Substitutions in a minibinder against a DUF3244 protein

The target is the DUF3244 domain-containing protein of Pararhodonellum marinum.

Target sequence: MKTLFTFLFAVGFAFMTLANPSNTSLMEASKVEAKDQKVKVRFQEGAGKLMIKIMSSNGKLLHSQRLHVKDALVVPFDLSELPEGEYQVQIENEEEIATYYVASKAPQPAQLPLMAYGKTIDDQTINLLVVGLEEPGVTVNIRTQNGKLVHKDQVEQAEGFSKNYVLKNMKADEVYLELVDTNGRRKNIYF

Starting binder sequence: QTETVTPTDSPYVSKTTIIAFSRENPKYRIIRRLIRKFQRKLRRNGASDEDEEAFLRFLQSLL

All structures and binding effects described here are computed predictions rather than measurements.

1. How does the starting binder, the first incumbent, respond to Lys15 to Arg in strand 2, Phe21 to Arg in the following loop and Leu56 to Ala in helix 2? Prediction: The mutant underperforms badly in silico and cannot be placed reliably on the target. Binder Phe21 originally rests against target Leu129, Val131, Gly160 and Phe161, while binder Leu56 covers target Met115, Ala116 and Tyr117. Charging one and shortening the other probably spoils hydrophobic packing, although the substitution beside target Val166, at binder position 15, may also contribute.

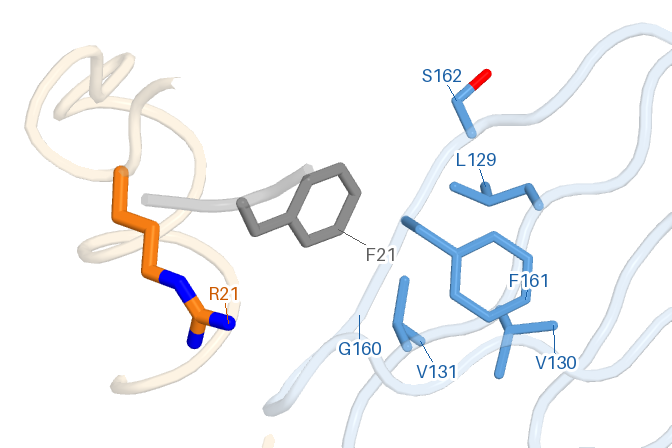
Phe21 to Arg is overlaid on the incumbent's pose, with the old side chain gray, the new one orange and target residues, including Leu129, Val131 and Phe161, blue. Each close-up shows one of several predicted models, with close polar atoms joined by dashes; the text follows the consensus of the predictions, so the two can differ.

2. What follows from the loop substitutions Tyr12 to His and Phe21 to Asn, with Leu59 to Trp in helix 2? Prediction: Predicted binding is much weaker, and no dependable complex emerges. In the incumbent, Tyr12 lies against target Val150 and Met170, and binder Leu59 against target Val131. Smaller polar residues may cover the target's nonpolar patches poorly, and tryptophan may crowd the helix face, but these effects cannot be separated.

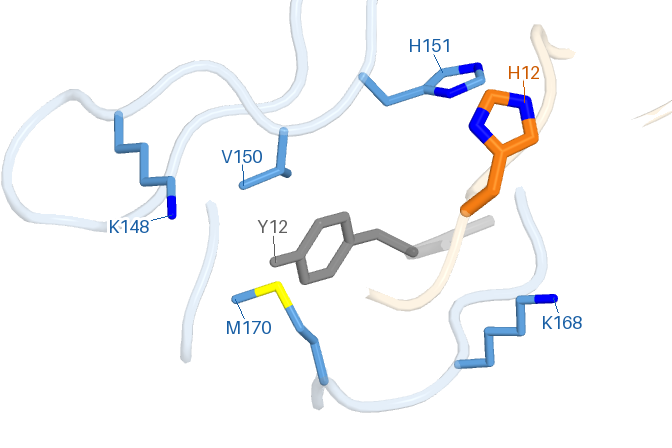
Tyr12 to His is overlaid on the incumbent's pose with target Val150, His151 and Met170.

3. What does Val13 to Glu do in the loop before strand 2? Prediction: Predicted affinity is lower. Valine sits against target His151, whereas glutamate only grazes target Tyr165 and Val166. Binder Ser10 and Tyr12 lose their backbone hydrogen bonds to target Lys168, as does binder Ser14 to target Val166. A charge here seems to unsettle the neighbouring backbone.

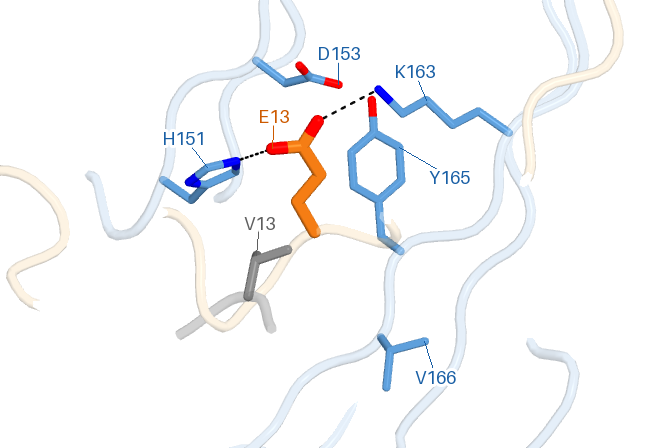
Val13 to Glu is shown in the mutant's pose with target His151, Tyr165 and Val166.

4. How do Arg32 to Gln in helix 1 and Glu52 to Asp and Gln60 to Phe in helix 2 fare together? Prediction: The combination is predicted to be harmful. The shorter Asp52 lacks glutamate's salt bridge to target Lys187, and binder Leu42 loses its contact with target Pro113. Binder Phe60 trades a hydrogen bond to target Asn127 for broader packing, while position 32 only brushes target Glu159 before and after. The missing salt bridge is one plausible cause.

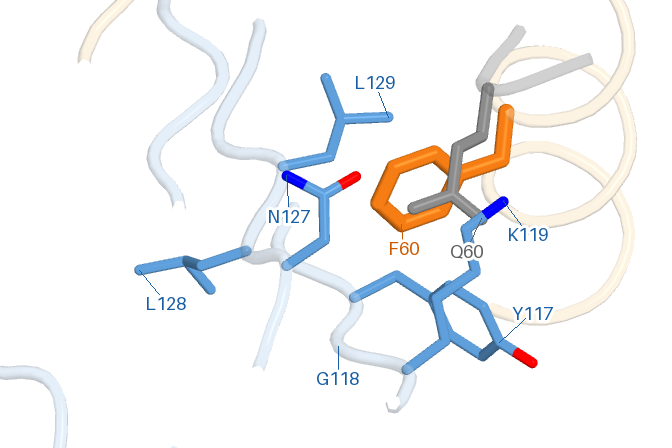
Gln60 to Phe appears with target Tyr117, Lys119, Asn127 and Leu129.

5. What happens with Gln60 to Phe alone? Prediction: Predicted binding is essentially unchanged, and the incumbent stays. The ring keeps contact with target Tyr117 and Lys119 and lies against Asn127 and Leu129, perhaps offsetting the lost hydrogen bond. This suggests that the previous mutant's decline involves binder position 32 or 52.

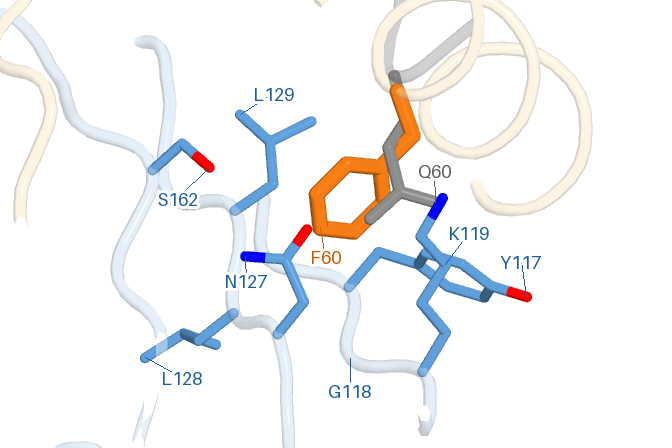
Gln60 to Phe is drawn among target Tyr117, Asn127, Leu129 and Ser162.

6. What is the effect of Thr16 to Lys in strand 2 with Phe21 to Ser? Prediction: Predicted affinity is far lower, with no trustworthy bound arrangement. Binder Thr16 normally touches target Lys163 and Tyr165, so lysine could bring like charges together. Serine also cannot fill the space of a phenyl ring. Each mutant so far that lacks binder Phe21 fares very poorly, though each carries other substitutions.

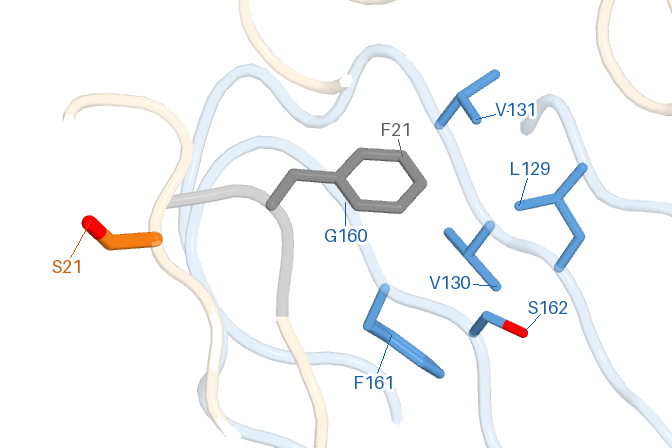
Phe21 to Ser is superimposed on the incumbent's pose with target Leu129, Val131 and Phe161.

7. What comes of Thr16 to His and Ile19 to Ser in strand 2, plus Arg57 to Leu in helix 2? Prediction: This mutant underperforms in silico. Binder His16 gives up threonine's contacts with target Lys163 and Tyr165, and binder Ser19 loses the backbone pairing with target Ser162. Binder Ser10 also releases target His151 and Lys168. Since position 57 still meets target Tyr117, a disturbed strand is the likelier explanation, consistent with the strand preference of β-branched threonine and isoleucine.

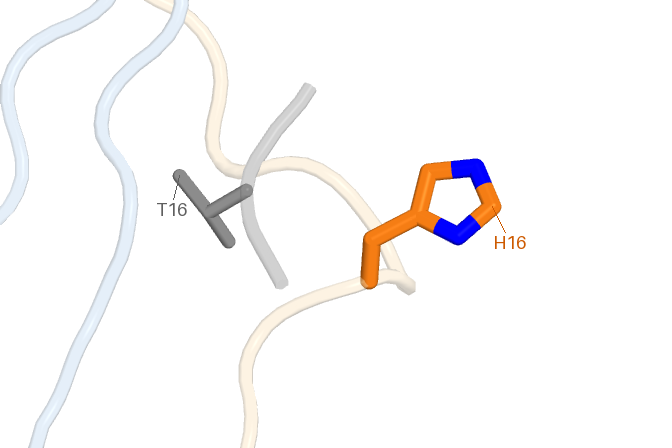
Thr16 to His is shown in the mutant's pose, with no target residue near enough to draw.

8. How does Glu53 to Gln in helix 2 compare? Prediction: Predicted binding is stronger, and this mutant becomes the incumbent. Glutamate leans on target Tyr117, whereas glutamine hydrogen-bonds to the backbone of target Ala116. The amide is similar in size but can donate a hydrogen bond, which may suit an exposed strand backbone. Elsewhere, binder Arg23 gains a salt bridge to target Glu159.

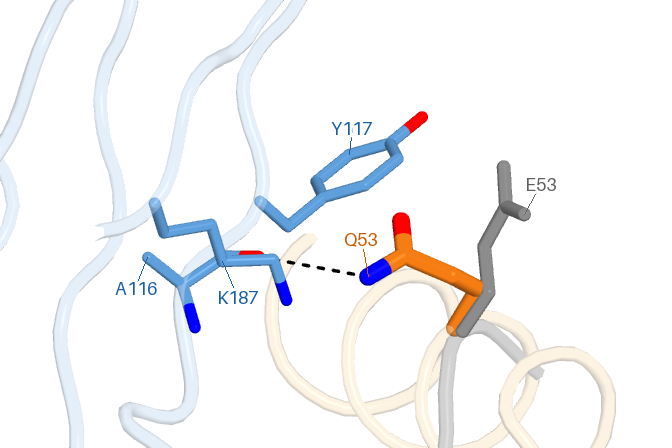
Glu53 to Gln appears beside target Ala116, Tyr117 and Lys187.

9. What results from Val13 to Leu in the loop, with Thr17 to Ile and Ala20 to Pro in strand 2? Prediction: The set is predicted to be harmless but no improvement, so it is not kept. Leucine reaches beyond target His151 to Ile142, Tyr165, Val166 and Leu167. Isoleucine preserves backbone pairing with target Asn164, and proline meets target Gln157. These contacts may be offset by the loss of binder Ser10's hydrogen bond to target His151 and binder Arg23's salt bridge.

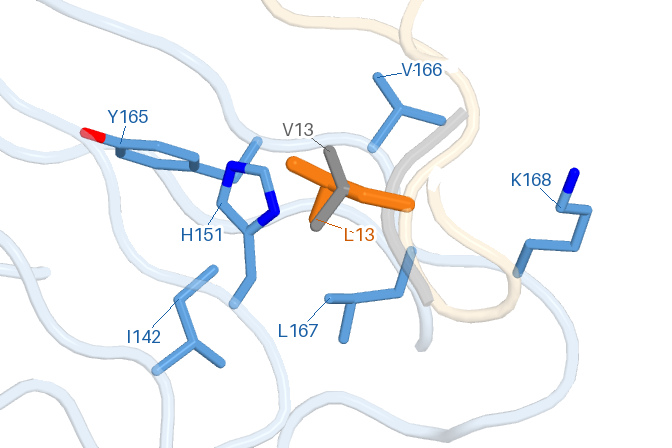
Val13 to Leu is drawn with target Ile142, His151, Tyr165 and Leu167.

10. How does the binder take Ile19 to Ala in strand 2, Ile35 to Pro in helix 1 and Glu52 to Asp? Prediction: Predicted binding is far weaker, and the binder's placement is uncertain. Proline lacks the backbone hydrogen a helix needs, and here it replaces a side chain resting on target Val131. It is a natural suspect, but alanine may also loosen pairing with target Ser162, and aspartate may fall short of target Met115 and Lys187.

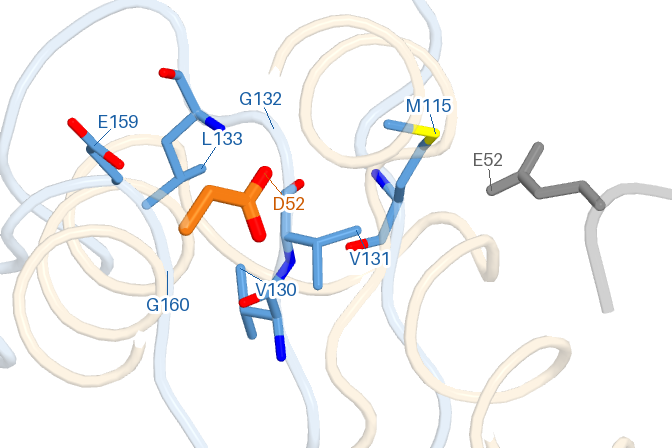
Glu52 to Asp is overlaid on the incumbent's pose, with target Met115, Val131 and Glu159 drawn.

11. What about Thr17 to Ile paired with Glu52 to Ile? Prediction: The pair outperforms the incumbent in silico, and both substitutions are carried forward. Binder Ile17 keeps its backbone pairing with target Asn164. Binder Ile52 presents a nonpolar surface to target Pro113 and Met115, although binder Leu42 leaves that proline. The salt bridge to target Lys187 passes to binder Asp49, and binder Leu56 gains target Val131. Position 52 apparently need not be acidic when a neighbour supplies the charge, but neither substitution is tested alone.

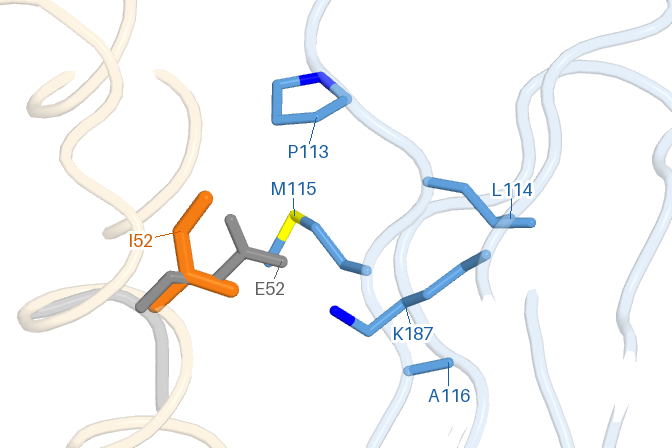
Glu52 to Ile appears with target Pro113, Met115 and Lys187.

12. What do Lys15 to Tyr and Ile19 to Arg in strand 2 do alongside Gln60 to His? Prediction: Predicted affinity is higher, making this the new incumbent. Both strand positions retain their backbone pairing, with tyrosine against target Val166 and arginine adding packing and a hydrogen bond at target Ser162. Binder His60 keeps target Tyr117 and exchanges contacts with target Lys119 and Leu129 for a hydrogen bond to Asn127. Binder Gln39 gains target Met115, while binder Phe21 loses target Val131. The added polar bonds may explain the gain, which belongs to the set as a whole.

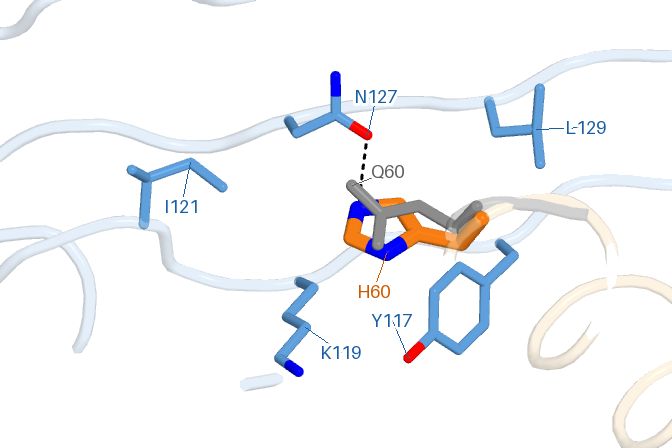
Gln60 to His is shown with target Tyr117, Lys119 and Asn127.

13. How does Val13 to Leu behave by itself in this incumbent? Prediction: It is predicted to be very harmful, leaving no reliable model of the complex. Valine's contact with target His151 does not explain so large an effect. Leucine is tolerated in mutant 9, so its effect appears to depend on the rest of the binder.

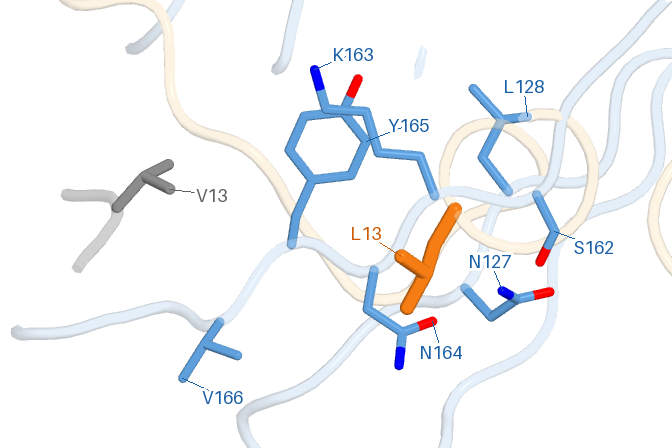
Val13 to Leu is superimposed on the incumbent's pose, with target Asn164, Tyr165 and Val166 drawn.

14. What happens with Phe21 to Trp in the loop and Arg57 to Tyr in helix 2? Prediction: Predicted binding is much weaker, and the binder shifts on the target. Tryptophan keeps phenylalanine's partners and adds a backbone bond to target Glu159, while tyrosine hydrogen-bonds to target Asn127 and the Tyr117 backbone. However, binder Pro11 and Tyr15 lose backbone bonds to target Asn169 and Val166, respectively, and binder Tyr12 leaves target Met170. The bulky rings may gain local contacts at the expense of the strand's other end.

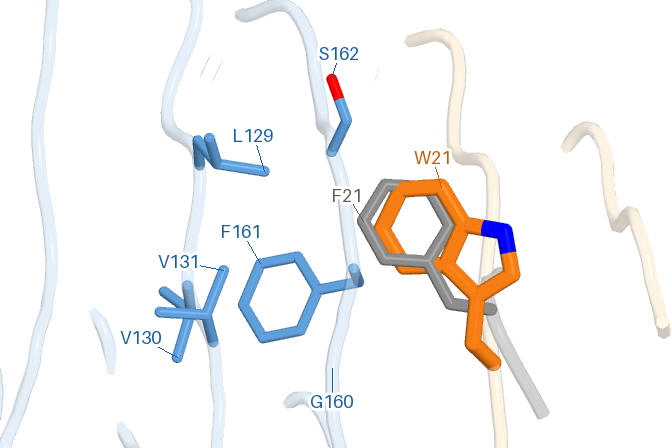
Phe21 to Trp appears among target Leu129, Gly160, Phe161 and Ser162.

15. What does Ser14 to Leu do in strand 2? Prediction: The mutant underperforms severely in silico, and its binding mode is unresolved. Binder Ser14 pairs through its backbone with target Val166. Leucine offers the same backbone groups, so its bulk or the missing hydroxyl may be responsible, though the contacts cannot settle this.

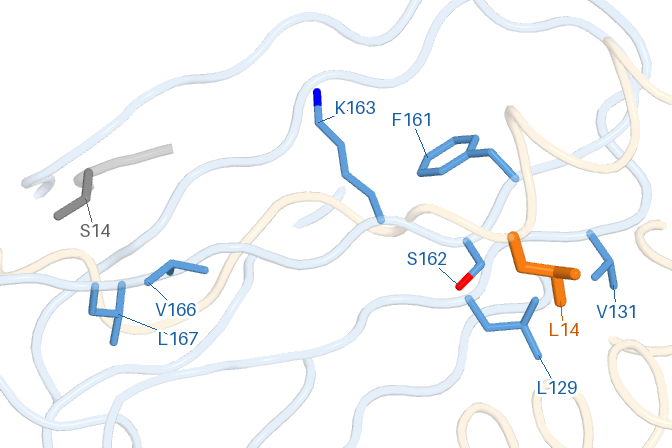
Ser14 to Leu is overlaid on the incumbent's pose, with target Phe161, Lys163 and Val166 drawn.

16. How does Pro11 to Met fare in the loop before strand 2? Prediction: Predicted affinity is much lower. Methionine touches target Met170 in place of proline's backbone bond to target Asn169. Binder Ser10, Arg19 and Phe21 lose hydrogen bonds to target His151, Ser162 and Gly160, respectively. New packing against target Val131 and a salt bridge from binder Arg32 to target Glu159 do not compensate. Proline's rigidity may help align the loop and strand.

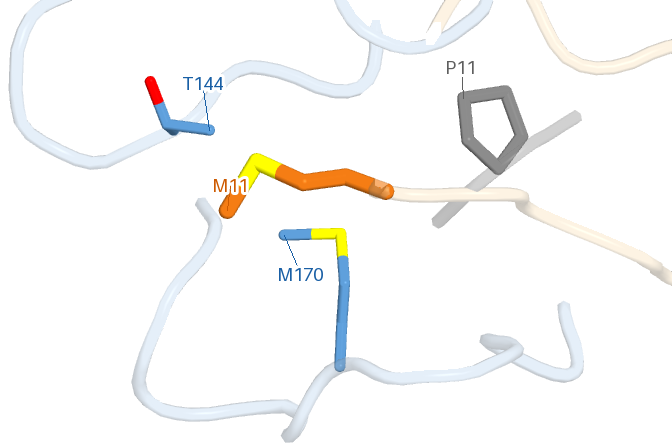
Pro11 to Met is shown in the mutant's pose with target Thr144 and Met170.

17. What follows from Ser10 to Asp with Val13 to Leu in the same loop? Prediction: Predicted binding is far weaker, with no credible docked arrangement. Aspartate could disrupt serine's hydrogen bonds to target His151 and Lys168. Yet Val13 to Leu alone is already predicted to be very harmful in this incumbent, so aspartate's own effect is unknown.

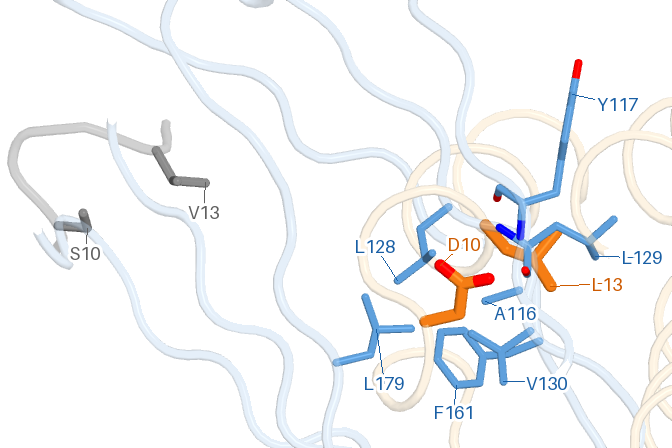
Ser10 to Asp and Val13 to Leu are overlaid on the incumbent's pose, with target Tyr117, Leu129 and Phe161 drawn.

The best design overall is mutant 12, with a confidently modelled interface and much stronger predicted binding than the start. It carries Lys15 to Tyr, Thr17 to Ile, Ile19 to Arg, Glu52 to Ile, Glu53 to Gln and Gln60 to His.

Final binder sequence: QTETVTPTDSPYVSYTIIRAFSRENPKYRIIRRLIRKFQRKLRRNGASDEDIQAFLRFLHSLL

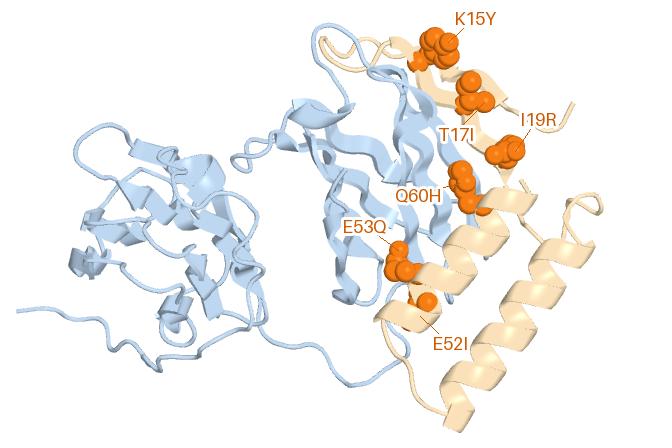
The final complex shows the target in pale blue, the binder in pale orange and the substituted side chains as orange spheres.

The predictions favor a binder whose residues 12 to 21 pair backbone to backbone along target Gly160 to Lys168. They favor keeping Thr16 against target Lys163 and Tyr165, with an aromatic at binder position 15, a β-branched residue at 17 and a long hydrogen-bond donor at 19, although those choices are tested only in combinations. At either end, the favored binder retains its loop from Ser10 to Val13 near target His151 and Met170, and its Phe21 ring against target Leu129 and Phe161.

On the helices, the predictions favor nonpolar side chains at binder positions 35, 38, 42, 52 and 56 over target Leu112, Pro113, Met115 and Val131. Polar partners border this patch: an acid at binder position 49 for target Lys187, a neutral amide at 53 for the target Ala116 backbone, and histidine at the more tolerant position 60 for target Asn127. They disfavor glutamate at binder position 13 and, in the final design, methionine at 11 or leucine at 13 or 14. Combined substitutions also argue against replacing binder Phe21 or putting proline in helix 1, and extra contacts are not predicted to help when strand pairing is lost with them.